# Substitutions in a minibinder directed at a VOC family protein

Target, a VOC family protein: MLQLNHINLSVSDVPALSDFFERCLNFKVTERRGNNKFAVLEGEDSFVLILMHGKDVTTASYPTMFHVGFIVKDEATVRATHQQMIAAGYEAPPPARIQRGGDPTFGFYHPAPGGILVEVSTPIVAMKET

Starting binder: SREARVRIALISLLAFVEFAEMQEEEAREEGVEPPDAEDVFSDADVEYAERLYERVSPAMRDRRAKRSLRSKYRLLISILRRFLR

This is the structural model for those sequences.
């Protein structure tokens, strides 16, 4: 059985993006090497995010809808995550209803440091939070 | 779990090997000397990978002496591949 257990991203600003993931998305930076050009972050369920500086990578290097997404359990979690980003000083757009041909979602897309979109969303029919 | 912690450590070390290879290639493209293995991998990195396997090959121990970055890469990759099999 294949399980996606890590992703390696080529990025323009390793410290800025690692700080964003740690402050807003419940990742922990477990390792920094290479004079701030390499970082390892650990997320939920032992997922591993690797960030490596790419010398030719700029904020314009990613296709329009390249993104990393977090499908969360409910709207309250979407709003709480958005508020963490605002409190940390990021200008994340407010969550909204999105429907593009499938089931509707509630969420937002934030251009994280370096220009990678980060999606935080939930299906609108997600289980009610108690 | 202990298995999950071992897997994370191996992923992290393999990713750092890939990063070090990128740095070596970039140095070559710029016409500069790549960094020495001692500047990229510590003896602790090698010892940690070795603890994840019980060492079964004396030849792998002989590769811990002062060596080029390529030799350190081969040792670490060899150890990690045995674990991942």
């Amino acid at each position: 059985m294949l399980q996606l257990n890590h992703i390696n991203l080529s990025v323009s600003d390793v410290p800025a993006l690692s700080d964003f993931f740690e402050r807003c998305l419940n990742f922990k930076v477990t390792e920094r090497r290479g004079n701030n050009k390499f970082a390892v972050l650990e997320g939920e369920d032992s997922f591993v995010l690797i960030l490596m500086h790419g010398k030719d990578v700029t904020t314009a290097s990613y296709p329009t809808m390249f993104h990393v997404g977090f499908i969360v359990k409910d709207e309250a979690t979407v709003r709480a995550t958005h508020q963490q980003m605002i409190a940390a000083g990021y200008e994340a757009p407010p969550p909204a209803r999105i429907q593009r041909g499938g089931d509707p979602t509630f969420g937002f897309y934030h251009p994280a440091p370096g220009g990678i979109l980060v999606e935080v969303s939930t299906p609108i029919v997600a289980m009610k939070e108690t | 779990s202990r298995e999950a912690r071992v897997r994370i450590a191996l992923i992290s070390l393999l990713a750092f090997v890939e990063f070090a290879e990128m740095q070596e290639e970039e140095a070559r493209e710029e016409g500069v000397e790549p960094p020495d293995a001692e500047d990229v991998f510590s003896d602790a990195d090698v010892e940690y990978a070795e603890r994840l396997y019980e060492r079964v090959s004396p030849a792998m121990r002989d590769r811990r002496a002062k060596r080029s970055l390529r030799s350190k890469y081969r040792l670490l990759i060899s150890i990690l591949r045995r674990f991942l099999r």

None of these binders was made or assayed; all structures and binding effects were predicted.

(1) The A4F mutant was predicted to bind the target less well than the starting design. Ala4, in helix 1 of the binder, had only grazed target Ser46, and with phenylalanine there the binder could not be placed reliably. The ring may have needed more room than the site offered. The starting design was kept.

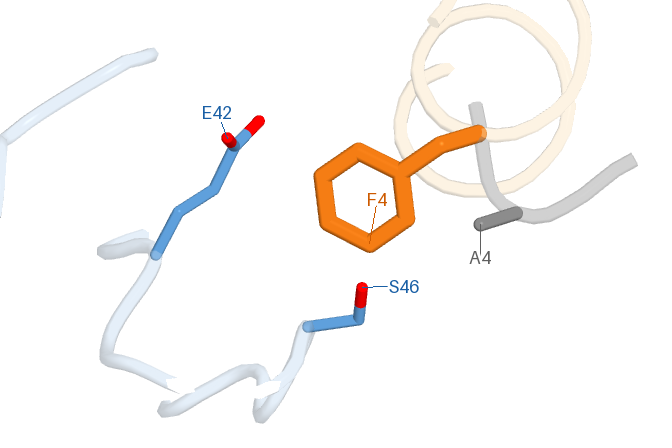
A4F near target Glu42 and Ser46, with the old side chain in gray, the new one in orange and target residues in blue. Each close-up shows one of several predicted models, with close polar atoms joined by dashes; the text counts only contacts that most of the models share.

(2) Introduced into the starting design, R5K produced essentially no change in predicted binding. Neither arginine nor lysine at this helix 1 position held a steady contact with the target in this comparison. The exchange preserved a long, positively charged side chain, which may explain the tolerance. It was not carried forward.

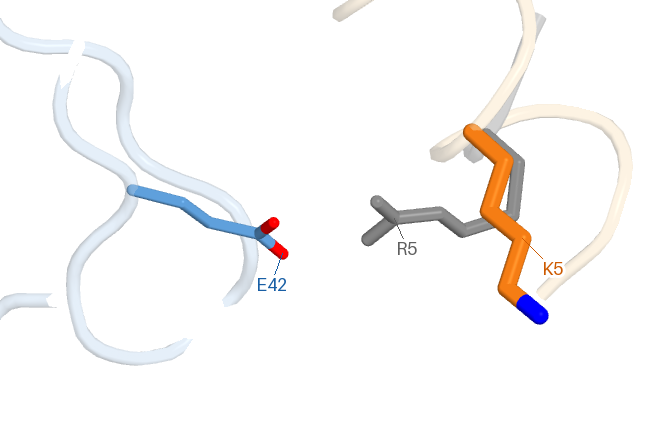
R5K, shown with target Glu42.

(3) I11R was expected to compromise binding severely. Binder Ile11, in helix 1, had rested against His6 and Val48 on the target's strands, whereas the mutant had no dependable binding orientation. A long, charged side chain was probably a poor replacement for a compact hydrophobic one at this site. Ile11 was retained.

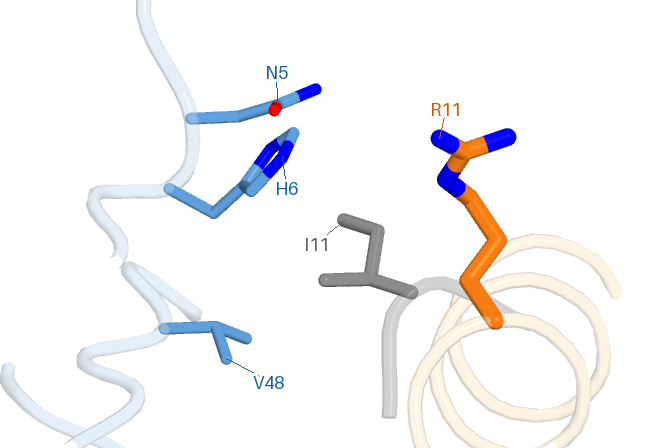
I11R, shown with target Asn5, His6 and Val48.

(4) The predicted effect of M22Q was stronger binding than in the starting design. Met22, in binder helix 1, had made only glancing contact with target Met52 and His53, while Gln22 formed a hydrogen bond to the backbone of target His53. The glutamine amide can both donate and accept hydrogen bonds, and probably suited this accessible backbone better than the methionine thioether. This mutant became the best design so far.

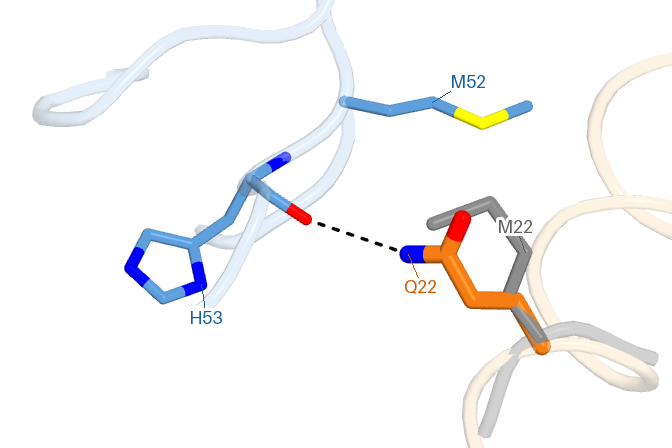
M22Q beside target Met52 and His53.

(5) R7F, added to the M22Q design, was of note for impairing modelled binding. Binder Arg7, in helix 1, had lightly touched target Asn5, Asp45 and Ser46. Phe7 packed against target Asn5, but binder Phe19 lost its contact with target Gly34, and binder Gln22 lost its hydrogen bond to target His53. These losses further along the helix may have outweighed the new packing, and the substitution was dropped.

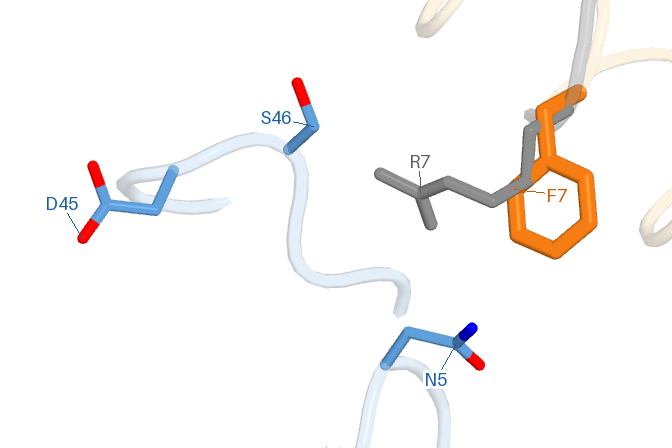
R7F beside target Asn5, Asp45 and Ser46.

(6) According to the model, F19L probably caused a large loss of target recognition relative to the M22Q design. The ring of binder Phe19, in helix 1, had lain against target Gly34, Lys37, Phe38 and Met52. With leucine, no credible complex emerged. Leucine is also hydrophobic, so the site seemed to need the breadth and flatness of the ring. Phe19 was kept.

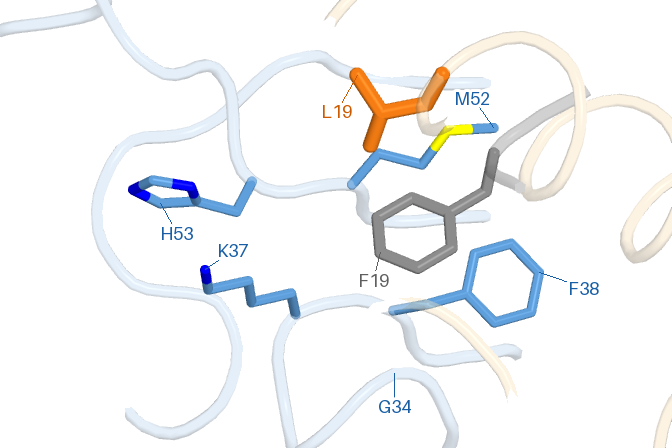
F19L among target Gly34, Lys37, Phe38, Met52 and His53.

(7) For the R7L mutant, the computed interface was weaker than that of the best design so far. Leucine still brushed target Asn5 but lacked the light contacts of arginine with target Asp45 and Ser46. A shorter, nonpolar side chain plausibly had little to offer this polar patch, and it was not adopted.

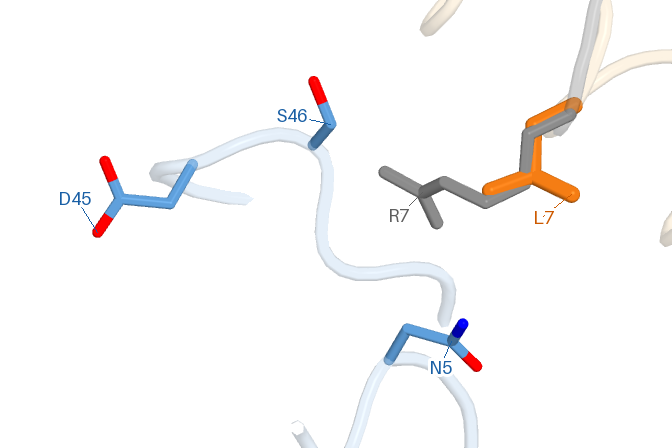
R7L, shown with target Asn5, Asp45 and Ser46.

(8) Placed in the M22Q design, R7I produced a large loss in predicted binding. Where binder Arg7 had skirted target Asn5, Asp45 and Ser46, isoleucine left the whole binding arrangement uncertain. Its β-branched side chain suits helices less well than that of leucine, which might account for the greater loss, although no contacts were available to support this. Arg7 stayed.

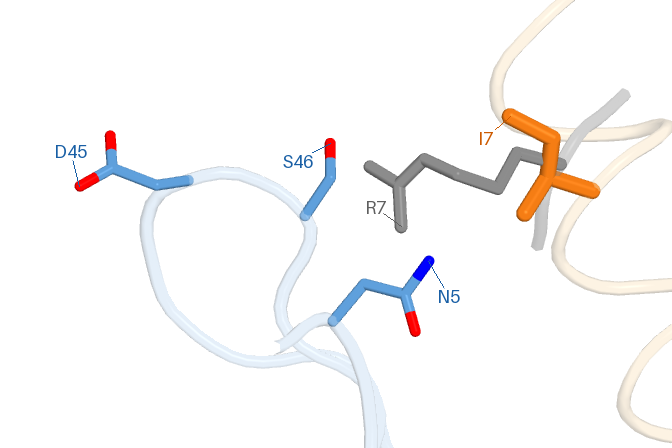
R7I near target Asn5, Asp45 and Ser46.

(9) With A15F, binding was expected to fall far below that of the best design so far. The methyl group of binder Ala15, in helix 1, had fitted against target Phe38 and Ile50, and the mutant could not be positioned with confidence. Although these neighbours are hydrophobic, a ring probably held the helix too far from the target's strands. The substitution was discarded.

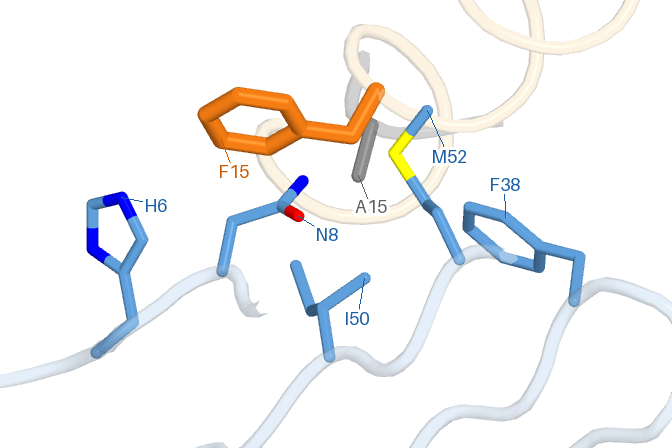
A15F among target His6, Asn8, Phe38, Ile50 and Met52.

(10) The likely effect of R7K, as modelled, was weaker binding than in the M22Q design. Lysine kept the positive charge and a marginal contact with target Asn5, but no longer reached target Asp45 or Ser46. Charge alone therefore seemed insufficient, and the reach and broad guanidinium group of arginine may have mattered. Binder Arg7 was again retained.

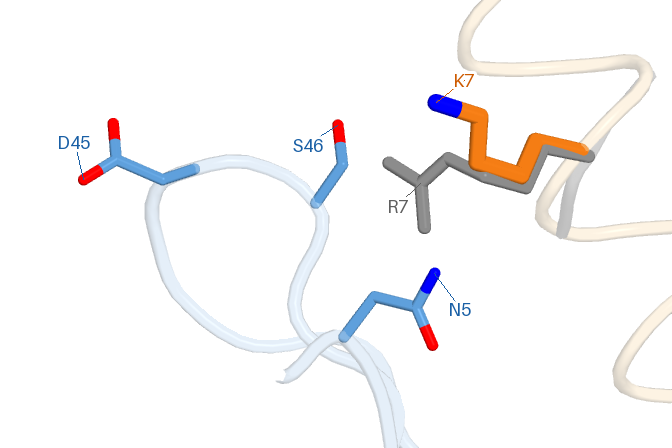
R7K beside target Asn5, Asp45 and Ser46.

(11) A15Y was informative in that it greatly impaired predicted binding relative to the best design so far. The close fit of binder Ala15 against target Phe38 and Ile50 gave way to a poorly defined complex. Tyrosine behaved like phenylalanine despite its hydroxyl group, suggesting that bulk was the shared problem. Alanine was kept.

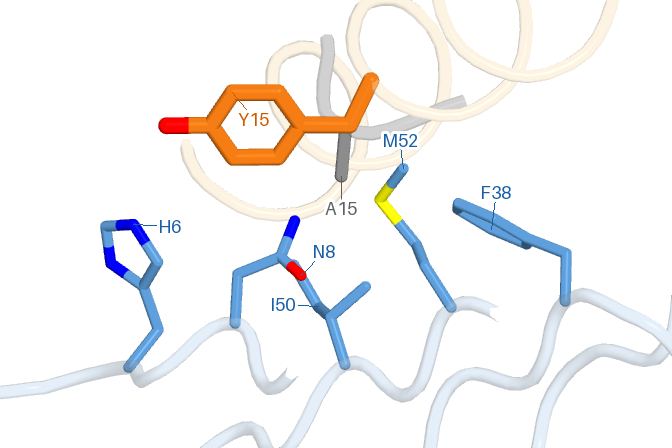
A15Y, shown with target His6, Asn8, Phe38, Ile50 and Met52.

(12) In the model, E18Y probably enhanced target recognition by a wide margin over the M22Q design. Binder Glu18, in helix 1, had scarcely reached target Asn8 and Met52, whereas Tyr18 packed against that methionine. Aromatic rings pair well with methionine, and tyrosine presumably covered this nonpolar surface better than a carboxylate could. Elsewhere, binder Ile11 gained packing with target Ile50, binder Glu38 formed a salt bridge with target Lys37, and binder Val40 settled against target Gly34, while binder Ile8 lost its packing with target Ser46. The mutant carrying E18Y and M22Q became the best design so far.

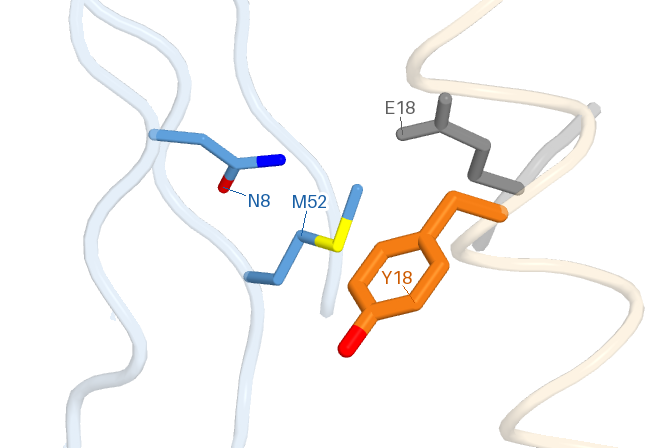
E18Y beside target Asn8 and Met52.

(13) The I11M mutant was predicted to bind far less well than the E18Y/M22Q design. Binder Ile11 had been seated against target His6, Val48 and Ile50, and methionine yielded no trustworthy placement. Because methionine is hydrophobic but unbranched and flexible, the result suggested that shape mattered here as well as hydrophobicity. It was not carried forward.

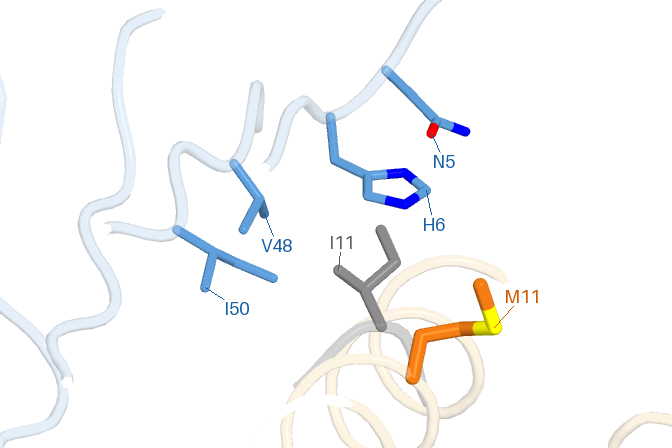
I11M among target Asn5, His6, Val48 and Ile50.

(14) Introduced into the best design so far, Q23K produced a steep drop in computed binding. Gln23, in binder helix 1, had just touched target Lys37, and the mutant had no reliable bound arrangement. Repulsion between the new lysine and target Lys37 was one possible cause. Glutamine was retained.

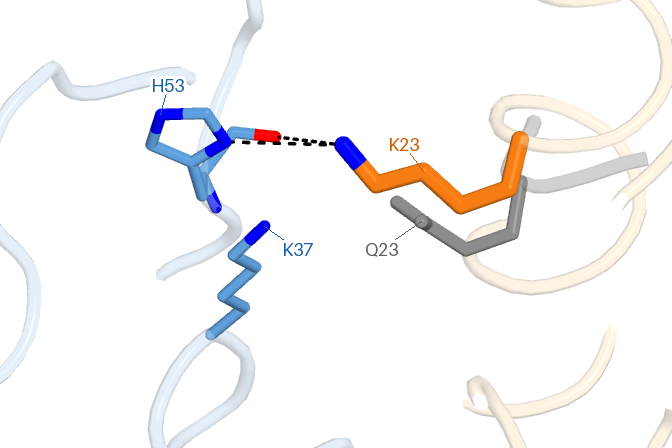
Q23K near target Lys37 and His53.

(15) A44G was expected to compromise binding of the E18Y/M22Q design heavily. Ala44, in binder helix 2, had grazed target Arg33, while glycine made no lasting contact. Binder Ile8 and Ser12 gained packing with target Ser46 and Val40, respectively, but binder Ile11 lost target Val48 and Ile50, and binder Phe19 lost target Gly34. Glycine tends to destabilize helices and may have altered how the whole binder sat. The substitution was dropped.

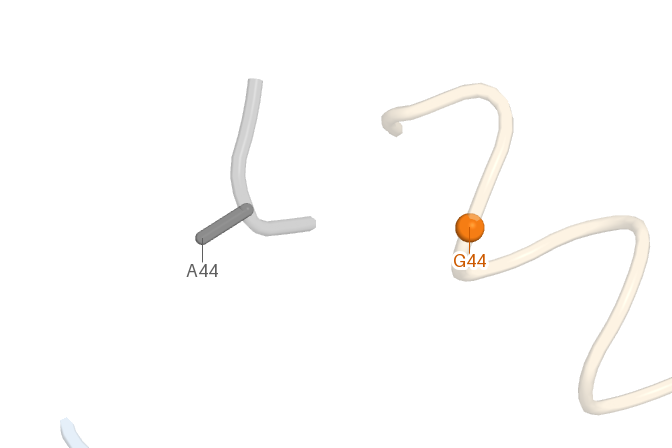
A44G, with the old binder overlaid on the new pose and no target residue close enough to draw.

(16) The predicted effect of K66R was much weaker binding than in the best design so far. Neither residue at this position in binder helix 3 engaged the target steadily, yet the salt bridge from binder Glu38 to target Lys37 disappeared. The contacts did not explain why so conservative a change cost so much. Lysine was kept.

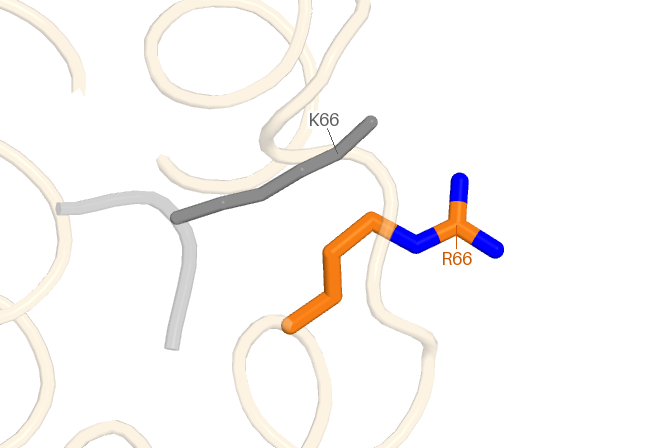
K66R, with the old binder laid onto the new pose and no target residue near enough to show.

(17) I11S drew attention for sharply reducing modelled binding relative to the E18Y/M22Q design. Binder Ile11 had covered target His6, Val48 and Ile50, and with serine the binder's position became uncertain. A small polar side chain probably left this site unfilled. Together with the arginine and methionine mutants, this pointed to a need for the size and shape of isoleucine, which was retained.

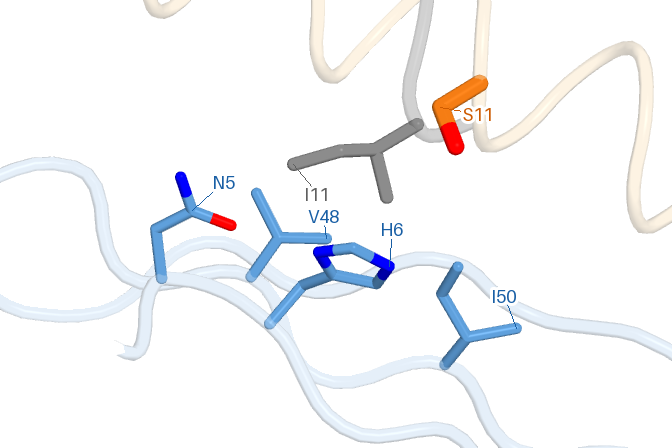
I11S, shown with target Asn5, His6, Val48 and Ile50.

(18) According to the model, D43E probably left target recognition at about the level of the best design so far. Neither aspartate nor glutamate at this position in binder helix 2 made a persistent target contact, so lengthening the side chain while keeping its charge apparently mattered little. The substitution was not adopted.

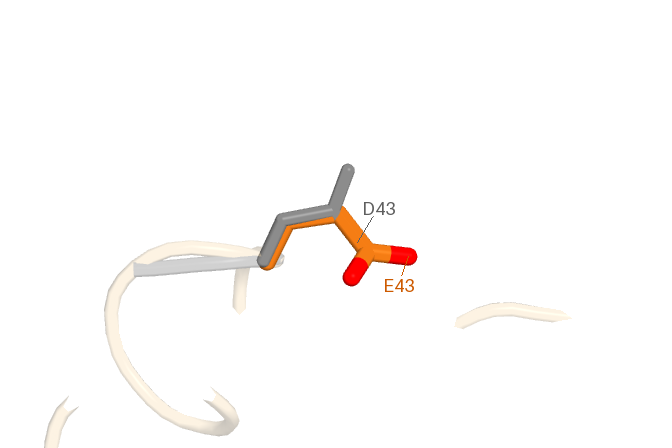
D43E, with no target residue close enough to draw.

The best design overall carried E18Y and M22Q. It was predicted to bind far better than the starting design, with a confidently modelled interface.

Final binder: SREARVRIALISLLAFVYFAEQQEEEAREEGVEPPDAEDVFSDADVEYAERLYERVSPAMRDRRAKRSLRSKYRLLISILRRFLR

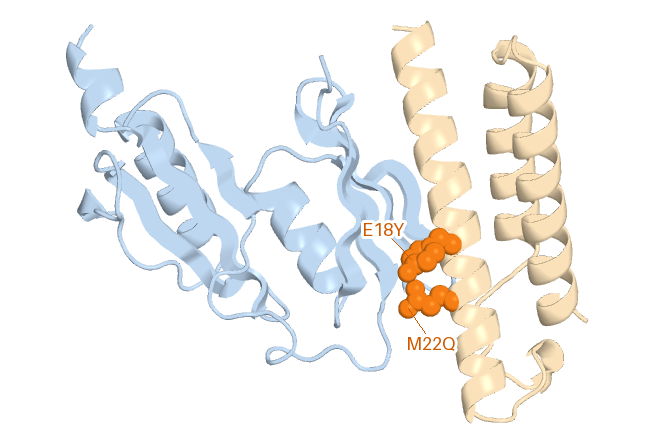
The final complex, with the target in pale blue, the binder in pale orange and the side chains changed by E18Y and M22Q as orange spheres.

The predictions favored a binder that laid a closely fitted hydrophobic face of helix 1 across the target's strands. This meant a branched isoleucine at position 11 against target His6, Val48 and Ile50, a small alanine at 15 against target Phe38 and Ile50, and aromatic rings at 18 and 19 around target Met52. Binder Ile8 and Phe16 added packing but were not varied. At the margins, arginine was preferred at 7 and glutamine at 22 and 23, although the hydrogen bond from binder Gln22 was not among the contacts of the final model.

In that model, binder loop residues Glu38 to Phe41 engaged target Gly34, Asn35 and Lys37, and binder Tyr48 rested on target Glu31 and Arg33. Binder Arg5, Glu29 and Arg51 formed salt bridges with target Glu42, Lys55 and Glu31, respectively. Of these binder positions only 5 was varied, and it tolerated lysine in the starting design.

The predictions disfavored bulky rings at binder position 15, leucine at 19, every replacement tried at 7 and 11, lysine at 23 beside target Lys37, glycine at 44 and, for reasons that remained unclear, arginine at 66.